Our target was the Ras-associating domain of adenylate cyclase from Lachancea kluyveri.

Target sequence: RRYAIRIFNIDDTFTTLSCTPNTTLQDMMPQLKRKFNVGQGSYQVSLKVGKLSKILRPTAKPILIQRRLLLLNGYLKSDPL

Starting antibody Fv, numbered sequentially along each chain: VH: EVQLVQSGAEVKKPGSSVKVSCKASGGSFIWSAFSWVRQAPGQGLEWMGGIIVFWEYTNYAQKFQGRVTITADESTSTAYMELSSLRSEDTAVYYCARKDFLSKSPSNSWGQGTLVTVSS VL: NFMLTQPHSVSESPGKTVTISCTRSSGSITSDYVYWYQQRPGSAPTTVIYRNKKRPSGVPDRFSGSIDSSSNSASLTISGLKTEDEADYYCQSSDDSIDSDVFGGGTKLTVL

Predicted starting complex, target first:
């Protein structure tokens, strides 16, 4: 099953990509470079939720992470740590 | 099925530090939270702090702020608790507890406990 | 910041029912889930109730949990008491305002 995910550039512009839960950031990087019209080089993708931030590894699977964060948020609102 | 195995008992002098490990097997380590709970002889359970592994987000009970550091190492599936400036009142059994929020039955798993004795 | 208050000890005969209370001092008991732990002498705690009333696998259905908003308390009820139920019991909840957990003081259950 394919899902849409929105990726933001540092200037707050964004692009939307179609991917699966198994798609990694490494798999997406050629498309991201084209859509943001950036040169060759190493780029990083970070996840931000409120004040929390984390740089994701190239092997990270963004759709899977998004789904698990929804579960974690429900967990943290109601359960002791 | 999740299992937690803690490091062995320690005898420490006042003013020193102790670092207790808690090795997890089973479940999803990164999608877990770990708590550290201690129990002085004849006393109840006292929460010291915890960590949400994915975010590396730590919380500490006010009583222990400044003396406790909780960490997690995904590569070894191990959580750690370090308590510094030890006093005789820190003599206790130290437990780790894990909640794997991906589990369909998210009950806590508890380690076997680690006795830390602080004596001159 | 709140406290969870439990009776220091309770006792009852085999086959009977006991209820252990856990009263929250400020804020609502319904704000956060309550967990219950059993600790036999010399052993690590084990979870007998999670999220107010749910039983982990392997915990007999004679253990039950409940919430009473009017008294601002949670309760652990153990029916059909067995001698192996003799243990210390702790409730636990969280305080989201300070991202902290709170344990009750514990209740020693004696099965006579």
């Amino acid at each position: 099953r394919r899902y849409a995910i929105r990726i933001f550039n540092i200037d707050d512009t964004f692009t939307t990509l179609s991917c699966t839960p198994n798609t990694t950031l490494q798999d997406m990087m050629p498309q991201l470079k084209r859509k943001f019209n950036v040169g060759q080089g190493s780029y990083q993708v970070s996840l931000k939720v409120g004040k929390l931030s984390k740089i994701l590894r190239p092997t990270a699977k963004p759709i899977l992470i998004q789904r698990r964060l929804l579960l974690l948020n429900g967990y943290l609102k109601s359960d002791p740590l | 099925e999740v299992q937690l195995v803690q490091s062995g008992a320690e005898v420490k002098k006042p003013g020193s530090s102790v670092k207790v490990s808690c090795k997890a097997s089973g479940g999803s380590f990164i999608w877990s939270a770990f708590s550290w709970v201690r129990q002085a002889p004849g006393q109840g359970l006292e929460w010291m702090g915890g960590i949400i592994v994915f975010w590396e987000y730590t919380n500490y009970a006010q009583k222990f702020q400044g003396r406790v550091t909780i960490t997690a190492d995904e590569s070894t599936s191990t959580a750690y608790m370090e308590l510094s400036s030890l006093r005789s009142e820190d003599t206790a059994v130290y437990y780790c507890a894990r909640k794997d929020f991906l589990s369909k039955s998210p009950s806590n798993s508890w380690g076997q406990g680690t006795l830390v004795t602080v004596s001159s | 910041n709140f406290m969870l208050t439990q009776p220091h000890s309770v006792s009852e005969s085999p086959g009977k029912t006991v209820t252990i209370s856990c009263t929250r001092s400020s804020g609502s008991i319904t704000s956060d889930y309550v967990y219950w732990y059993q600790q036999r002498p010399g052993s690590a705690p084990t979870t007998v109730i999670y999220r107010n009333k749910k039983r982990p696998s392997g915990v007999p259905d004679r253990f039950s949990g409940s919430i009473d908003s009017s008294s601002n308390s949670a309760s652990l009820t153990i029916s059909g008491l067995k001698t192996e139920d003799e243990a210390d019991y702790y409730c636990q909840s969280s305080d989201d305002s300070i991202d902290s957990d709170v344990f009750g003081g514990g209740t020693k259950l004696t099965v006579l």

Every structure and binding outcome here was predicted by computer, and none was measured.

Consider first heavy Y57N, K99G and F101E. Heavy Y57 grazed target L52, heavy K99 met target Y75 and hydrogen-bonded to the P80 backbone, and heavy F101 lay against target L72 and Y75. Relative to the starting design, our baseline, predicted affinity was sharply lowered. No reliable pose emerged, so lost packing was only a plausible cause.

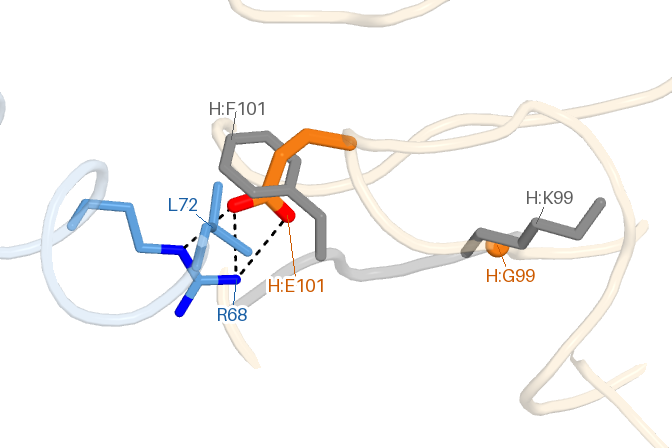
Heavy F101E and K99G near target R68 and L72, with the old binder overlaid on the new pose (old side chains gray, new orange, target blue). Dashes in these pictures mark polar contacts in a single prediction; the description keeps to bonds found in a majority of the models.

Next came heavy I30E and light Y33N. Heavy I30 skimmed target K54, while light Y33 rested on target S78 and D79, bonding backbone to backbone with S78. Predicted binding surpassed the baseline's, and both substitutions were kept. The glutamate formed a salt bridge with target K54, and the asparagine added hydrogen bonds to target S78 and D79. Better polar pairing probably outweighed a lost bridge between heavy E74 and target R57.

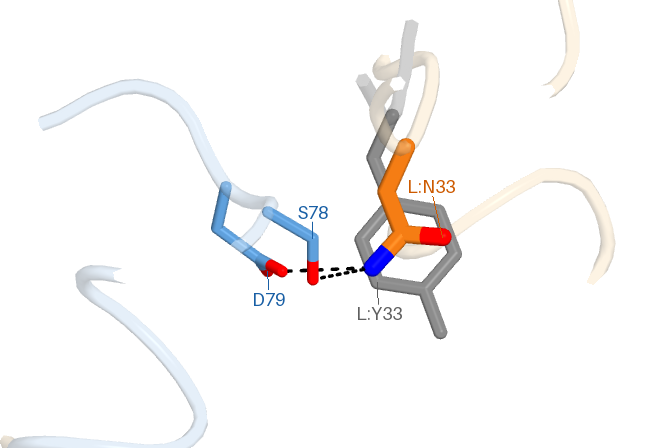
Light Y33N beside target S78 and D79.

That brought us to heavy P106I with light D32N and D96S. The proline touched target Y75; both aspartates brushed target K77, and light D32 also target S78. The binding prediction improved, making this the baseline. The isoleucine still met target Y75, the asparagine stayed peripheral, and the serine hydrogen-bonded to the target K77 backbone, perhaps contributing to the gain.

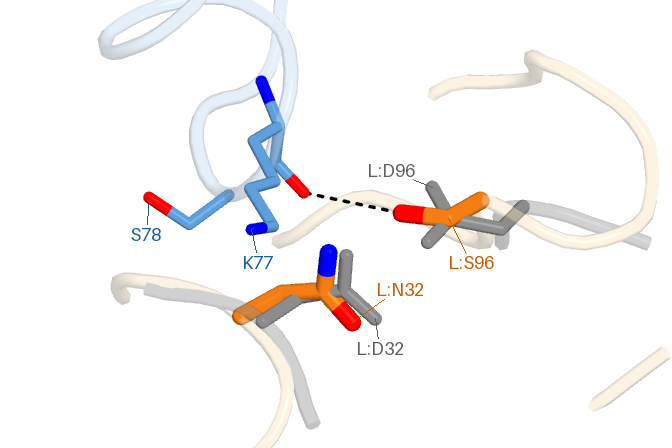
Light D32N and D96S beside target K77 and S78.

Now consider heavy G50F and F101L. The glycine scarcely reached target L81, and the phenylalanine sat on target L72 and Y75. Modelled affinity was neither clearly raised nor lowered, so the baseline stood. The new ring leaned on target L81, and leucine kept both of the phenylalanine's partners. Gains and losses may have cancelled.

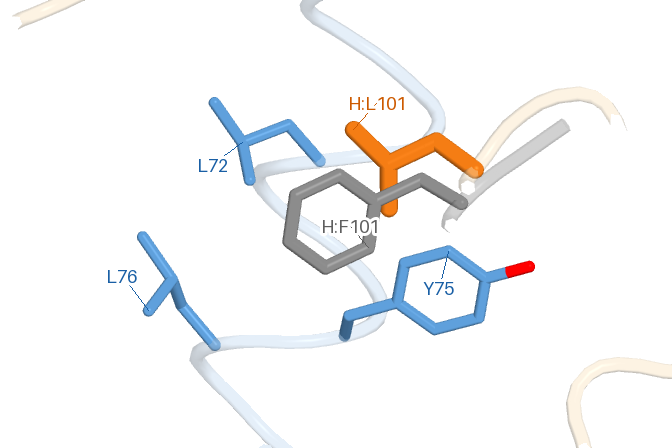
Heavy F101L with target L72, Y75 and L76.

Another variant paired heavy F101Q, again over target L72 and Y75, with light D101L, where aspartate touched target P80 and L81 and hydrogen-bonded to the latter's backbone. Predicted binding trailed the baseline by far. Glutamine retained the contacts, but its polar amide probably suited them less. Leucine could not supply the aspartate's hydrogen bond, and heavy S35 lost its own to target L81.

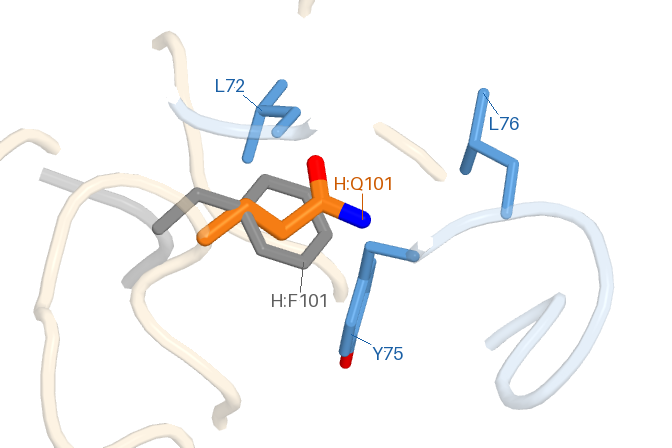
Heavy F101Q with target L72, Y75 and L76.

What about heavy F101L, on that same patch, with light N32T, at the fringe of target K77 and S78? The binding prediction weakened against the baseline. Leucine again held target L72 and Y75, and threonine settled against target S78, but light N33 and S96 each lost a hydrogen bond. Since leucine had been tolerated in other company, disturbed light-chain loops were a possible explanation.

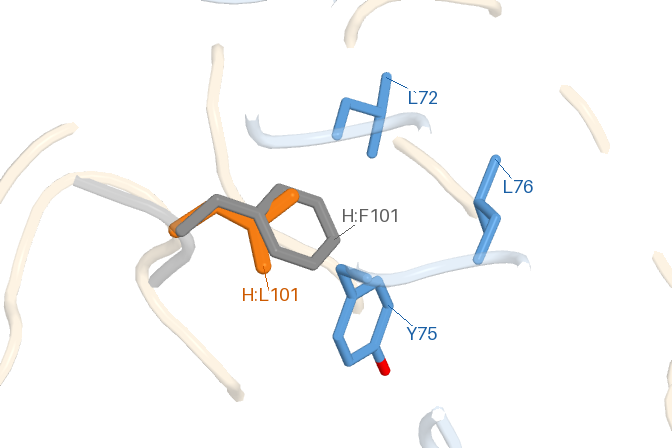
Heavy F101L beside target L72, Y75 and L76.

Take heavy F101A with light R51Y, replacing the ring on target L72 and Y75 and an arginine salt-bridged to target D79. Expected affinity fell far below the baseline. The pose shifted, with alanine meeting target R68 and L72, and tyrosine reaching target L71 and L81. Removing hydrophobic bulk and a charge pair together likely unseated the binder.

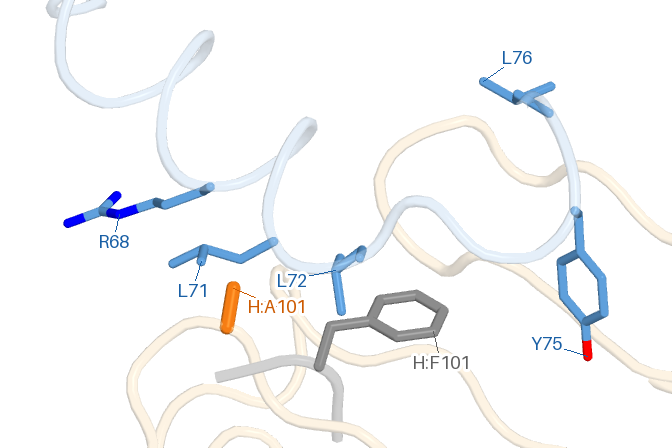
Heavy F101A among target R68, L71, L72, Y75 and L76.

Then came heavy E56G and Y57S with light D99N. Only the tyrosine had a steady partner, target L52. Computed binding resembled that of the baseline, which stayed. Serine hardly reached target L52, while asparagine picked up target P80. New contacts may have been offset as heavy S35 and K99 lost hydrogen bonds to the target backbone.

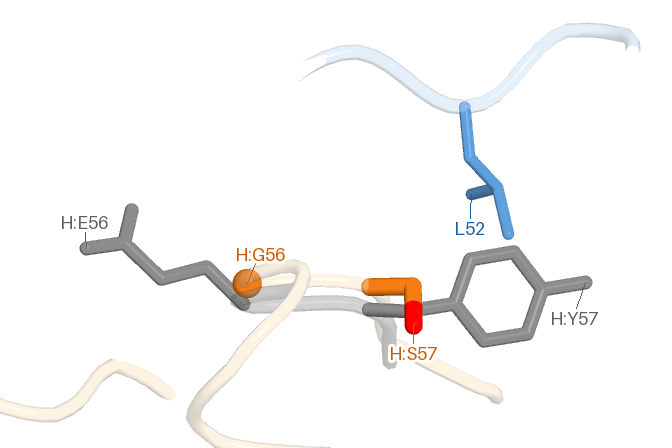
Heavy Y57S and E56G near target L52.

We turned to heavy W55F and I106L with light N33Y. The tryptophan spanned target L47, V49, L52, S53, K54 and L69; the isoleucine touched target Y75; the asparagine hydrogen-bonded to target S78 and D79. The prediction was for weaker binding than the baseline's. Both heavy replacements kept their partners, but tyrosine gave up the asparagine's extra hydrogen bonds, and heavy E30 lost target K54. Those polar losses plausibly contributed.

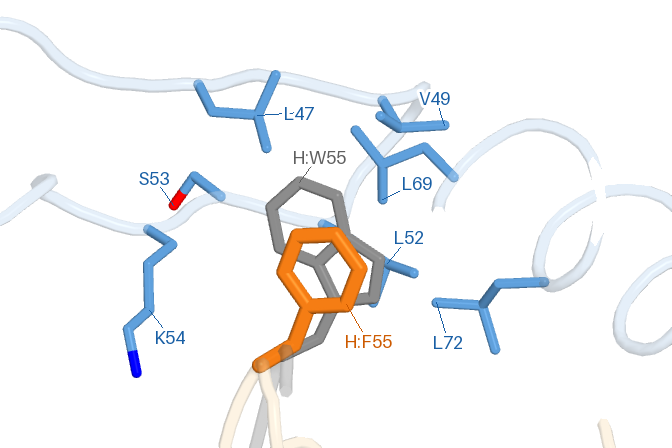
Heavy W55F among target L47, V49, L52, S53, K54, L69 and L72.

Consider heavy W55H with light N33Y and Y35K. These replaced that same broadly packed tryptophan and hydrogen-bonding asparagine, plus a tyrosine that bonded to target D79 and lay against P80. Predicted affinity dropped steeply from the baseline. Histidine held only target V49 and L72, light Y33 again lacked the extra bonds, and lysine touched target P80 without pairing with D79. Both hydrophobic cover and polar recognition apparently suffered.

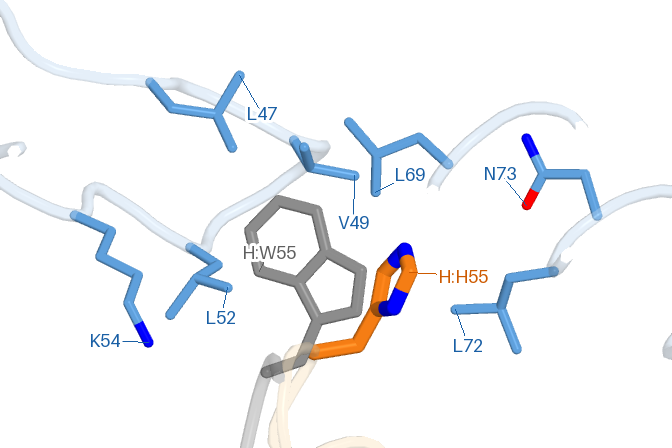
Heavy W55H among target L47, V49, L52, K54, L69, L72 and N73.

Heavy W55F was also combined with heavy Y57N, changing the tryptophan on the target's strands and the tyrosine on target L52. Modelled binding trailed the baseline. Both replacements kept their partners, yet heavy E30 lost target K54 and heavy F54 lost target L69. Both losses had accompanied heavy W55F before, suggesting that the smaller ring seated the loop differently.

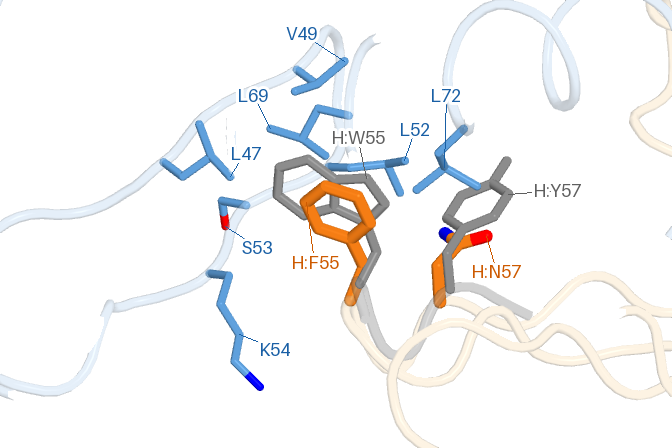
Heavy W55F and Y57N with target L47, V49, L52, S53, K54, L69 and L72.

How about heavy E30F with light Y35K and S96E? The old residues bonded to target K54, D79 and the K77 backbone, respectively. Against the baseline, the binding prediction weakened greatly. All three newcomers made only glancing contact, so losing a salt bridge and hydrogen bonds together was the likely cause.

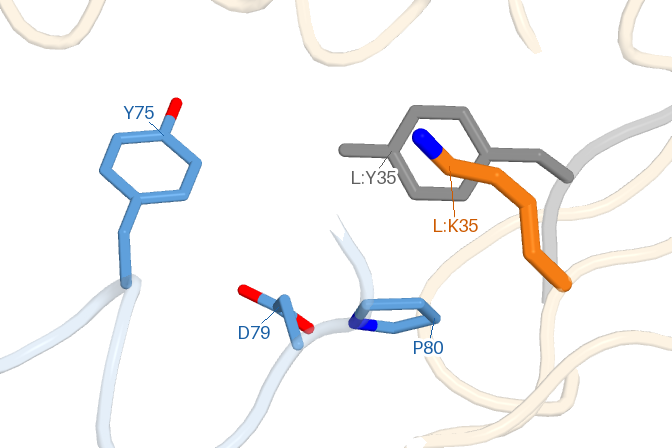
Light Y35K near target Y75, D79 and P80.

Now take heavy E56G, Y57S and N108A. The glutamate had no steady partner, the tyrosine rested on target L52, and the asparagine grazed target L81. Predicted affinity was raised slightly, and this became the baseline. Glycine and alanine made no lasting contact, and serine only brushed target L52. Heavy E74 gained a salt bridge to target K54, but that had also appeared earlier without benefit, so the contacts did not clearly explain the gain.

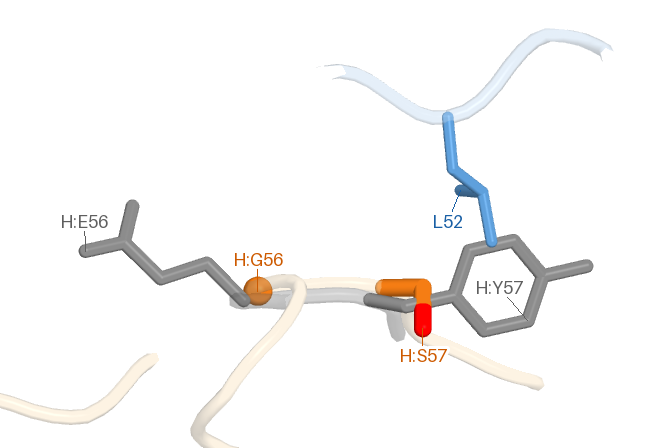
Heavy Y57S and E56G beside target L52.

Heavy F54D came with light Y35I and S93I. The phenylalanine nestled among target L47, K54, I65 and L69, the tyrosine held target D79 and P80, and the serine skimmed target P80. Predicted binding fell far behind the baseline. No dependable pose was found, though placing a charge among hydrophobic residues was plausibly costly.

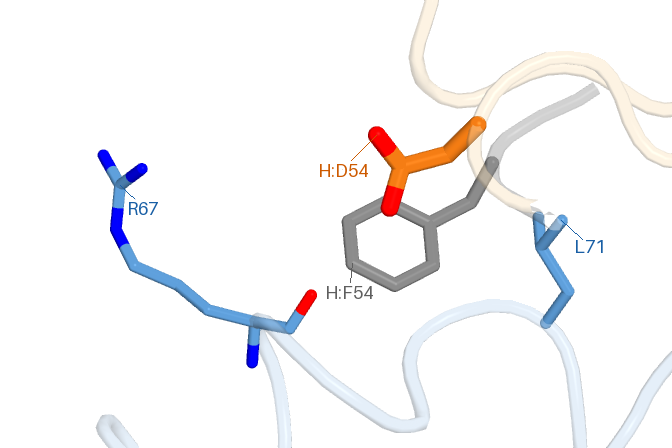
Heavy F54D near target R67 and L71, with the old binder overlaid on the new pose.

So the best design carried heavy I30E, E56G, Y57S, P106I and N108A with light D32N, Y33N and D96S. Its interface was confidently modelled, and its predicted binding far exceeded the starting design's.

Final sequence: VH: EVQLVQSGAEVKKPGSSVKVSCKASGGSFEWSAFSWVRQAPGQGLEWMGGIIVFWGSTNYAQKFQGRVTITADESTSTAYMELSSLRSEDTAVYYCARKDFLSKSISASWGQGTLVTVSS VL: NFMLTQPHSVSESPGKTVTISCTRSSGSITSNNVYWYQQRPGSAPTTVIYRNKKRPSGVPDRFSGSIDSSSNSASLTISGLKTEDEADYYCQSSDSSIDSDVFGGGTKLTVL

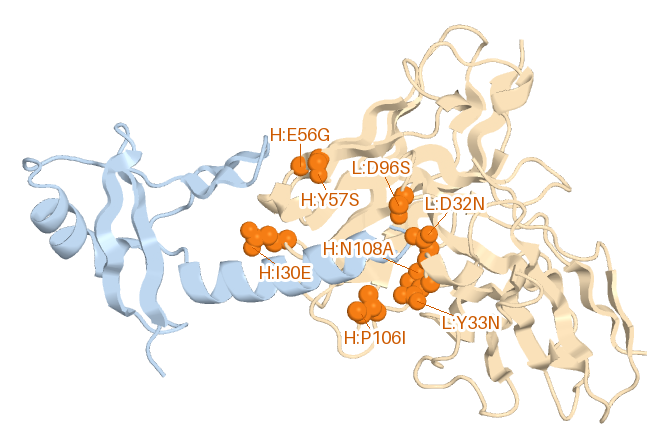
The whole final complex, target pale blue and binder pale orange, with side chains that differ from the start as orange spheres.

What, then, did this target want? Substitutions always came in groups, so individual preferences remained inferences. The predictions favored large aromatics on its hydrophobic surface: heavy W31 and F54 by target I65 and L69, heavy W55 across the strands, and heavy F101 on target L72 and Y75, supported by heavy I52 and I106.

Around that core, they favored matched polar partners: acidic heavy E30 for target K54, light N33 and Y35 with basic light R51 for target S78 and D79, and heavy S35, heavy K99 and light D101 for the backbone of target P80 and L81. Heavy positions 56 and 57 tolerated small residues.

And the predictions disfavored variants that shrank heavy W55, put charge at heavy 54, made heavy 101 tiny or polar, or removed the side chains bonding to the target's S78 to L81 stretch.